# Substitutions in a nanobody against a cyanobacterial putative endonuclease

The starting design is a 122-residue nanobody (VHH) modelled against a putative restriction endonuclease domain-containing protein from Cyanophyceae.

Target sequence: MLTRSPTKTRSLEEYRNLETIAEVKHEYHDGEIIEMTGGSINHNRLVRNLIRLLDNALRKTIYEVFPSDLRLWIPQYNRGLYPDLMIIAGEPLFSDNRNDEILNPCLIIEVLSPSTSGYDRGDKFRYYRSIPQLNQYLLVSQGEILIESYSKTSDNNWLLQEYTPARGIISLDSLGISLNLADIYEGIDFNLNS

Starting nanobody: QVQLVESGGALVQPGGSLRLSCAASGFTSGISYMRWYRQAPGKEREWVATIGVGVGGTAYEDSVKGRFTISRDDARNTVYLQMNSLKPEDTAVYYCAKSKSALPEPETVDSWGQGTQVTVSS

Numbering runs sequentially along each chain, not by an antibody scheme. Every structure and every effect on binding here is computed, not measured.

The nanobody sits over the target's K60–I62 loop and the adjoining strand residue Y63. In CDR1, Y33 rests against target I62 and Y63 and hydrogen-bonds to the latter, while framework W47 lies against target K60. In CDR2, T50 meets target I62, V55 meets A89, and A59 covers T61 and I62. In CDR3, S101 hydrogen-bonds to the backbone of target G176, A102 fits against T61 and Y63, and L103 leans on I177.

## Round 1: G57F/A102W

Two small binder residues become aromatic: G57, which grazes target I62 and G90, and A102, which sits against T61 and Y63. Per the model, binding moves sharply downward from the starting baseline. No reliable pose emerges. The rings probably lack room, though either one could be responsible.

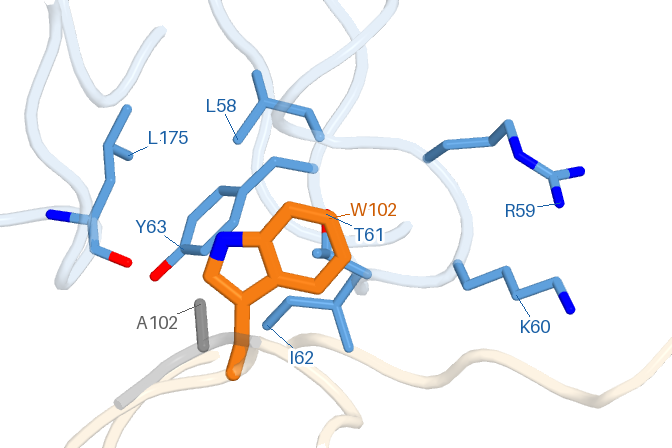
A102W, overlaid on the earlier pose, with the old side chain gray, the new one orange, and target residues including T61, Y63 and L175 blue. Only one of the repeated predictions is pictured each time, with dashes for its possible hydrogen bonds; the text counts only contacts that most of the models share.

## Round 2: V53I/T108V

Binder V53 in CDR2 gains a carbon, and T108 in CDR3 trades its hydroxyl for a methyl. Neither original residue touches the target consistently. The variant looks like a better binder in the prediction and becomes the baseline. The new residues also make no lasting contact, so the interface does not explain the gain. An effect on the nanobody's own loops is possible.

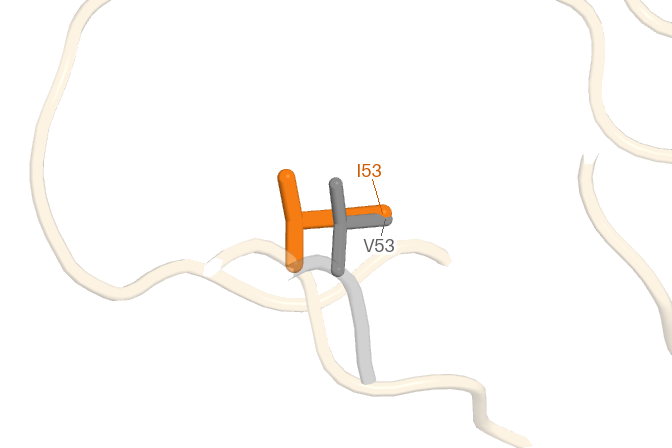
V53I, with no target residue near enough to draw.

## Round 3: S32G/G56P

Binder S32 in CDR1 has no regular target partner, while G56 in CDR2 brushes target I62, A89 and G90. With S32G/G56P, predicted binding appears enhanced, and both substitutions join the baseline.

P56 now rests on target A89, G32 stays out of contact, and binder P104 loses its packing against target K60. Proline plausibly stiffens CDR2 while offering a nonpolar ring to the alanine methyl, although its share cannot be separated from that of G32.

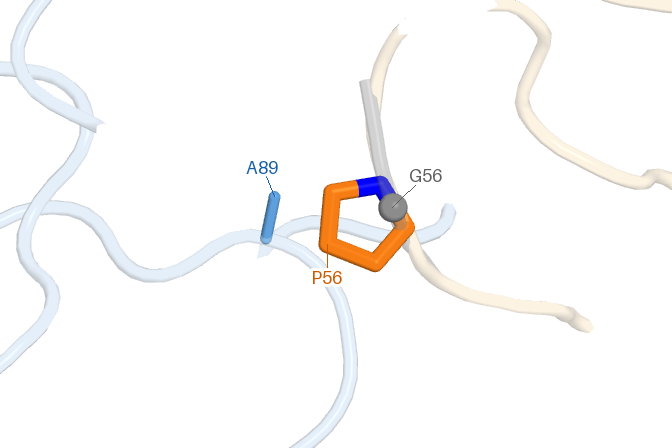
G56P beside target A89.

## Round 4: P56G/A102P

Binder P56, on target A89, reverts to glycine. Proline replaces A102, which in this baseline contacts target T61 and Y63 and shares a backbone hydrogen bond with L175. The computed verdict is severe impairment, so the baseline stands.

G56 only skims target I62, and P102 meets T61 and G176 without the L175 bond, plausibly because proline has no amide hydrogen to donate. Binder S101 loses its bond to target G176 and V55 its packing on I62, though P104 regains K60. Both loops may contribute to the drop.

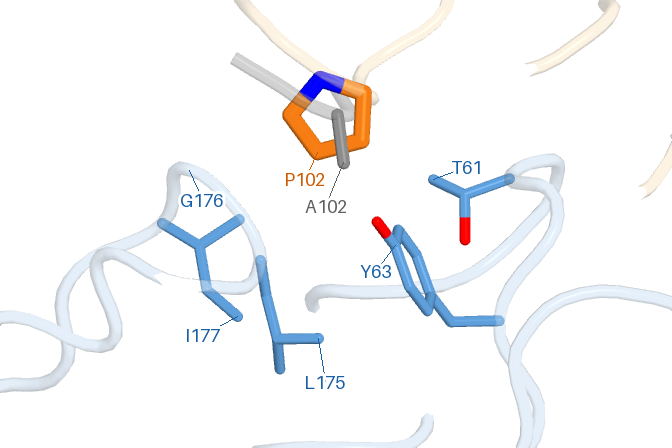
A102P among target T61, Y63, L175, G176 and I177.

## Round 5: I53V/P56S

Binder I53, which has no stable target contact, returns to valine, and serine replaces the P56 ring that lies on target A89. The variant is annotated as strongly affinity-lowering in the model and is dropped. The nanobody adopts a different pose, with S56 faintly touching target I21. A looser CDR2 may underlie the move, but the reversion could also matter.

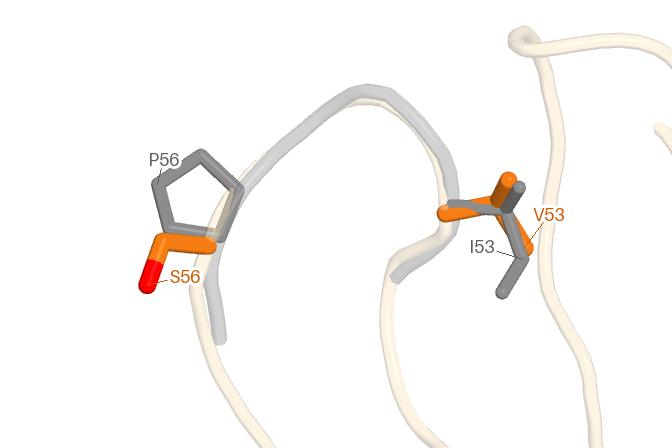
P56S and I53V, with the old binder overlaid on the new pose and no target residue close enough to draw.

## Round 6: G52F/P56N

Binder G52, in slight contact with target I62, gains a phenyl ring, and P56, against A89, becomes a polar asparagine. Given this pair, the nanobody is expected to bind far worse, and the baseline is kept. The complex is too uncertain to read contacts from. Crowding near I62 and loss of the proline's restraint are both plausible causes.

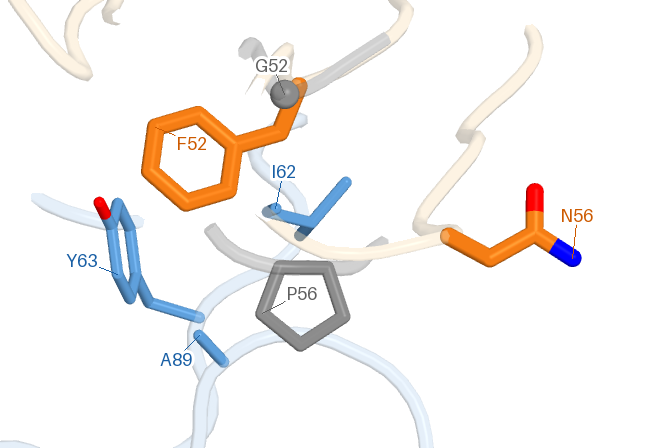
G52F and P56N with target I62, Y63 and A89.

## Round 7: G52Y/A59S

Binder G52, at the edge of target I62, becomes tyrosine, and A59, which covers T61 and I62, gains a hydroxyl. Modelled binding falls steeply relative to the baseline, which stays in place.

Y52 lies against target T61 and I62 and hydrogen-bonds to the I62 backbone. S59 bonds to the backbone of target K60, and binder L103 picks up target A57. However, binder Y33, T50 and V55 all lose their packing on I62. The tyrosine seems to make its contacts by displacing a better arrangement, so new hydrogen bonds alone are a poor guide.

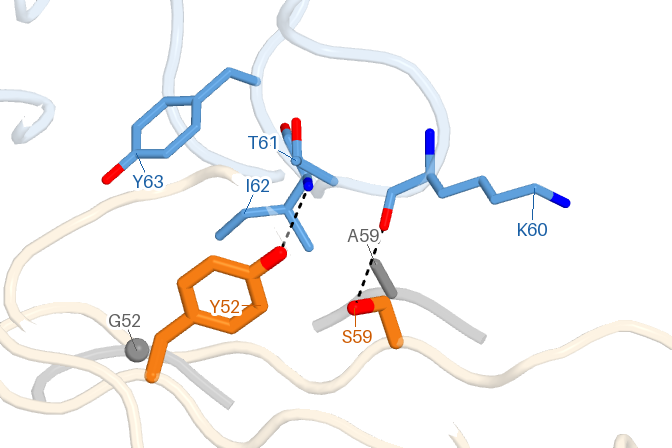
G52Y and A59S along target K60, T61, I62 and Y63.

## Round 8: Y33R/V55Y

Arginine replaces binder Y33, which contacts target I62 and hydrogen-bonds to Y63. Tyrosine replaces V55, another partner of I62. The variant looks like a much worse binder in the model and is set aside. It has no dependable placement. Arginine may be a poor substitute for an aromatic ring on this largely nonpolar patch, and Y55 may be too large.

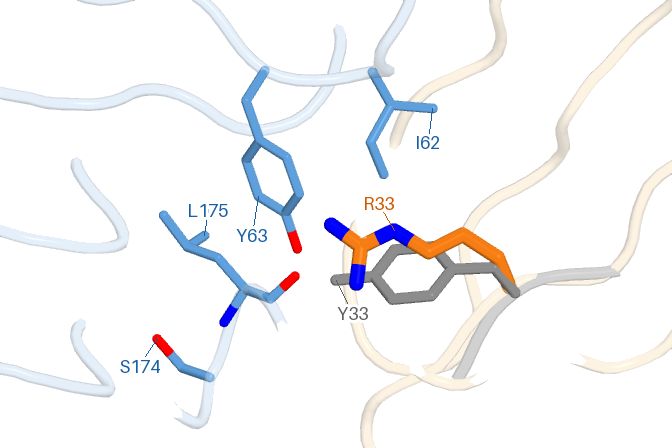
Y33R, superposed on the earlier pose, with target I62, Y63, S174 and L175.

## Round 9: G57S/T58K

Binder G57 lightly touches target I62 and G90, and its neighbour T58 just reaches I62. With serine and lysine in their places, predicted binding appears greatly diminished, and neither is retained. No convincing pose is found. Position 57 may need a backbone shape that glycine adopts most easily, though the long, charged lysine is another candidate.

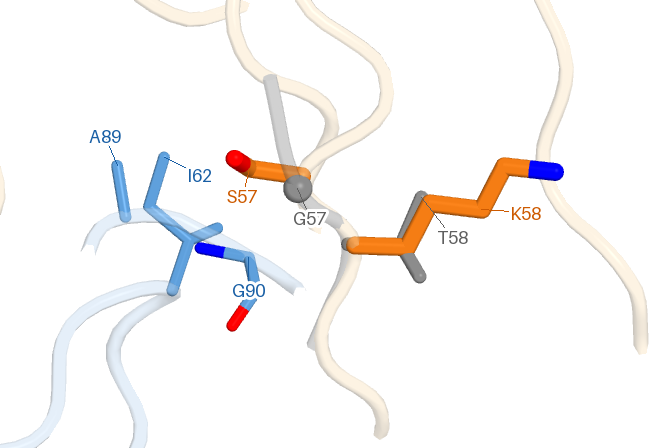
G57S and T58K, overlaid on the earlier pose, near target I62, A89 and G90.

## Round 10: G57V/P104E

Branched valine replaces binder G57, beside target I62 and G90. Glutamate replaces P104 in CDR3, which brushes K60 and T61. The predicted verdict is heavy impairment, leaving the baseline unchanged. Glutamate could in principle pair with target K60, but no trustworthy pose supports that. Replacing a glycine and a proline may disturb the shapes of both loops.

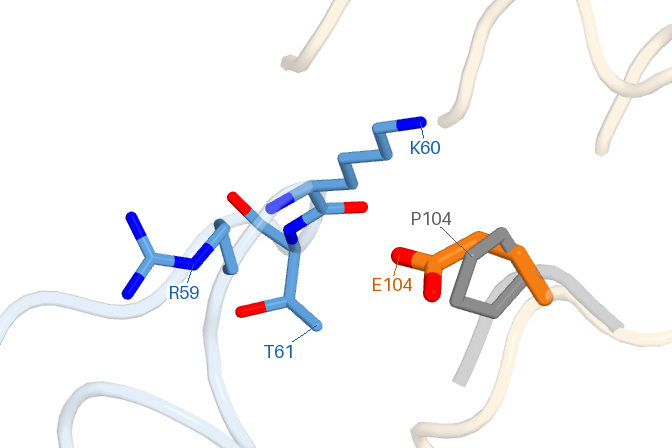
P104E, placed on the earlier pose, beside target R59, K60 and T61.

## Round 11: Y33K/T58I

Binder Y33, the partner of target I62 and Y63, becomes lysine, and T58, on the fringe of I62, becomes isoleucine. The pair is computed to be strongly affinity-lowering and is discarded. The binding mode is unresolved. As in round 8, a positive side chain replaces the ring, which suggests that the tyrosine matters, although neither round changes it alone.

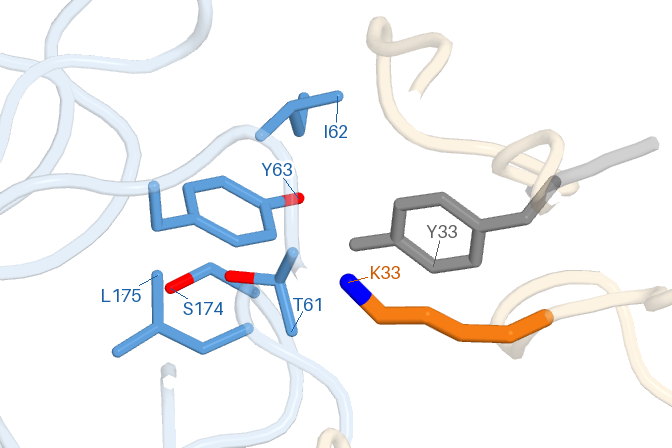
Y33K with target T61, I62, Y63, S174 and L175.

## Round 12: I31F/P104Q

Both binder positions are peripheral: I31 in CDR1 skims target Y63, N135 and S174, and P104 skims K60 and T61. With phenylalanine and glutamine there, the nanobody is predicted to bind much worse, so the baseline holds. The model settles on no clear pose. Rounds 10 and 12 both remove P104, hinting that it shapes CDR3, but the bulk of F31 could also be the cause.

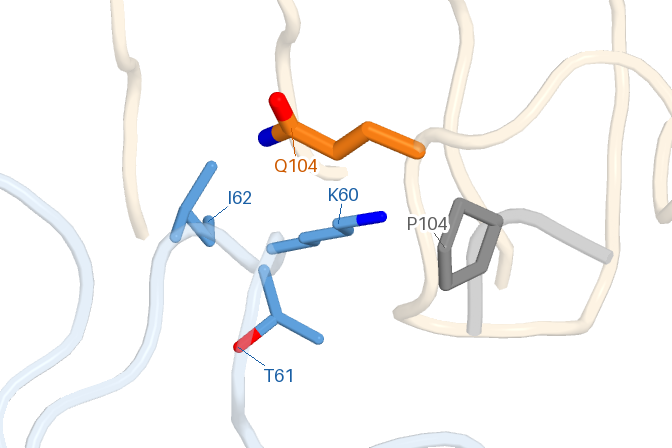
P104Q next to target K60, T61 and I62.

## Round 13: G57A/T58V

Binder G57, near target I62 and G90, gains just a methyl. T58, grazing I62, becomes the similarly shaped but nonpolar valine. Per the model, binding drops far below the baseline, which is retained. There is no credible pose to inspect. Even alanine at 57 accompanies a large loss, consistent with a need for glycine, though each replacement of G57 has come with a second substitution.

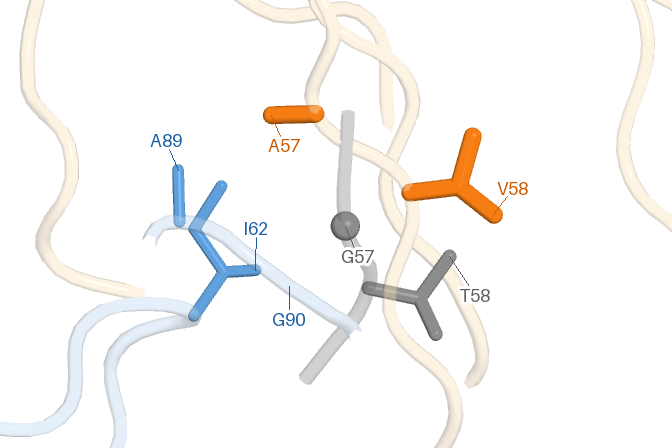
G57A and T58V, superposed on the earlier pose, with target I62, A89 and G90.

## Round 14: P56A/T58A

Alanine replaces both binder P56, which rests on target A89, and T58, which lightly meets I62. The variant looks like a worse binder in the prediction and is not carried forward.

A56 makes only glancing contact with target I62, A89 and G90, while A58 still brushes I62. Binder Y33 gains a hydrogen bond to the backbone of target L175. That bond apparently does not offset the loss, which may stem from giving up proline's packing and rigidity.

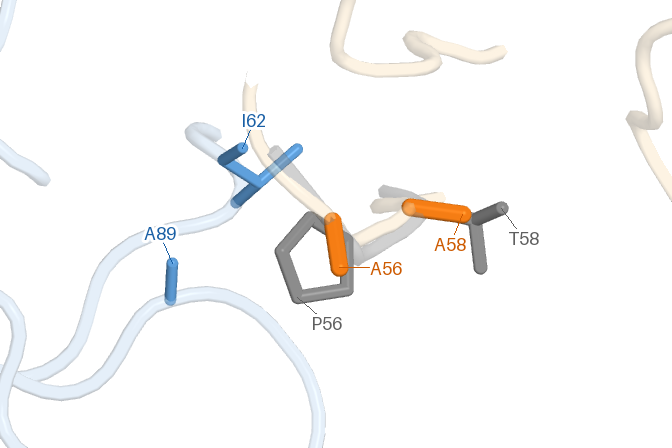
P56A and T58A beside target I62 and A89.

## Round 15: K100L/L103V

In the binder's CDR3, K100 has marginal contact with target L175 and G176, and L103 leans on I177. With K100L/L103V, modelled binding appears much diminished, and the baseline remains. The nanobody cannot be placed reliably. Valine may be too short to reach I177, and removing the lysine's charge may also play a part.

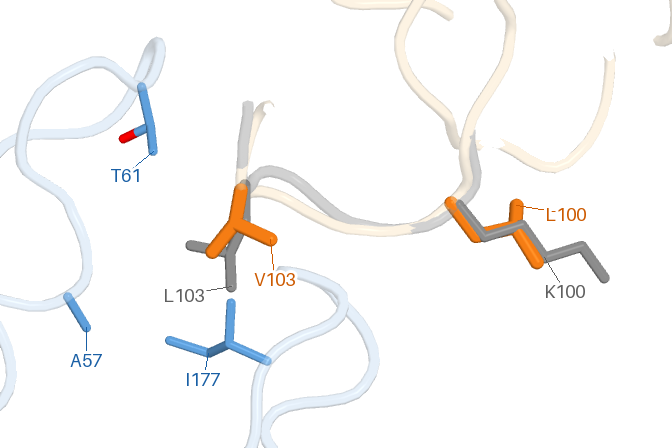
L103V and K100L, overlaid on the earlier pose, with target A57, T61 and I177.

## The final design

The best design is the round 3 baseline, S32G/V53I/G56P/T108V. It is predicted to bind far better than the start, with moderate confidence in the modelled interface.

Final nanobody: QVQLVESGGALVQPGGSLRLSCAASGFTSGIGYMRWYRQAPGKEREWVATIGIGVPGTAYEDSVKGRFTISRDDARNTVYLQMNSLKPEDTAVYYCAKSKSALPEPEVVDSWGQGTQVTVSS

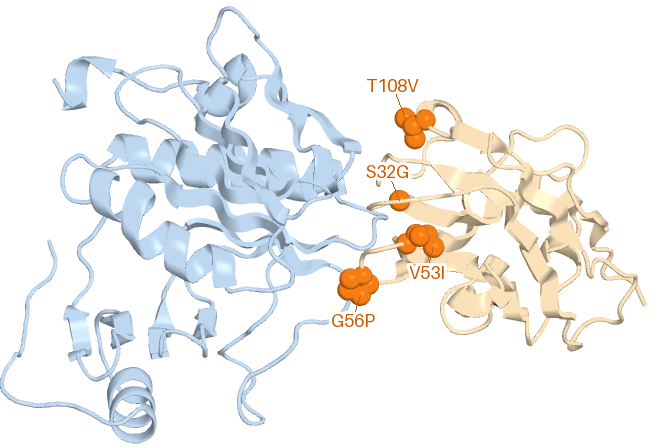
The whole final complex, with the target pale blue, the binder pale orange, and side chains that differ from the start as orange spheres.

## What the predictions favor

The predictions favor a close, mostly nonpolar fit around target T61, I62 and Y63. On the binder, this means an aromatic ring able to hydrogen-bond at Y33 and compact side chains at T50, V55 and A59. W47 against target K60 and a rigid P56 against target A89 flank this core.

In CDR3, they favor a small polar S101 bonding to the backbone of target G176, a small A102 with its backbone free to bond to L175, and an aliphatic L103 long enough to reach I177. Binder G32, I53 and V108 belong to the favored design without a direct contact to explain them.

Because all substitutions come in pairs, the cautions for single positions are inferences. The predictions disfavor aromatic bulk at binder position 52, any tested side chain at 57, a positive residue in place of Y33, tryptophan or proline at 102, and removal of the prolines at 56 and 104. They favor keeping the loop shapes and the shared packing around target I62 over adding contacts that disturb them.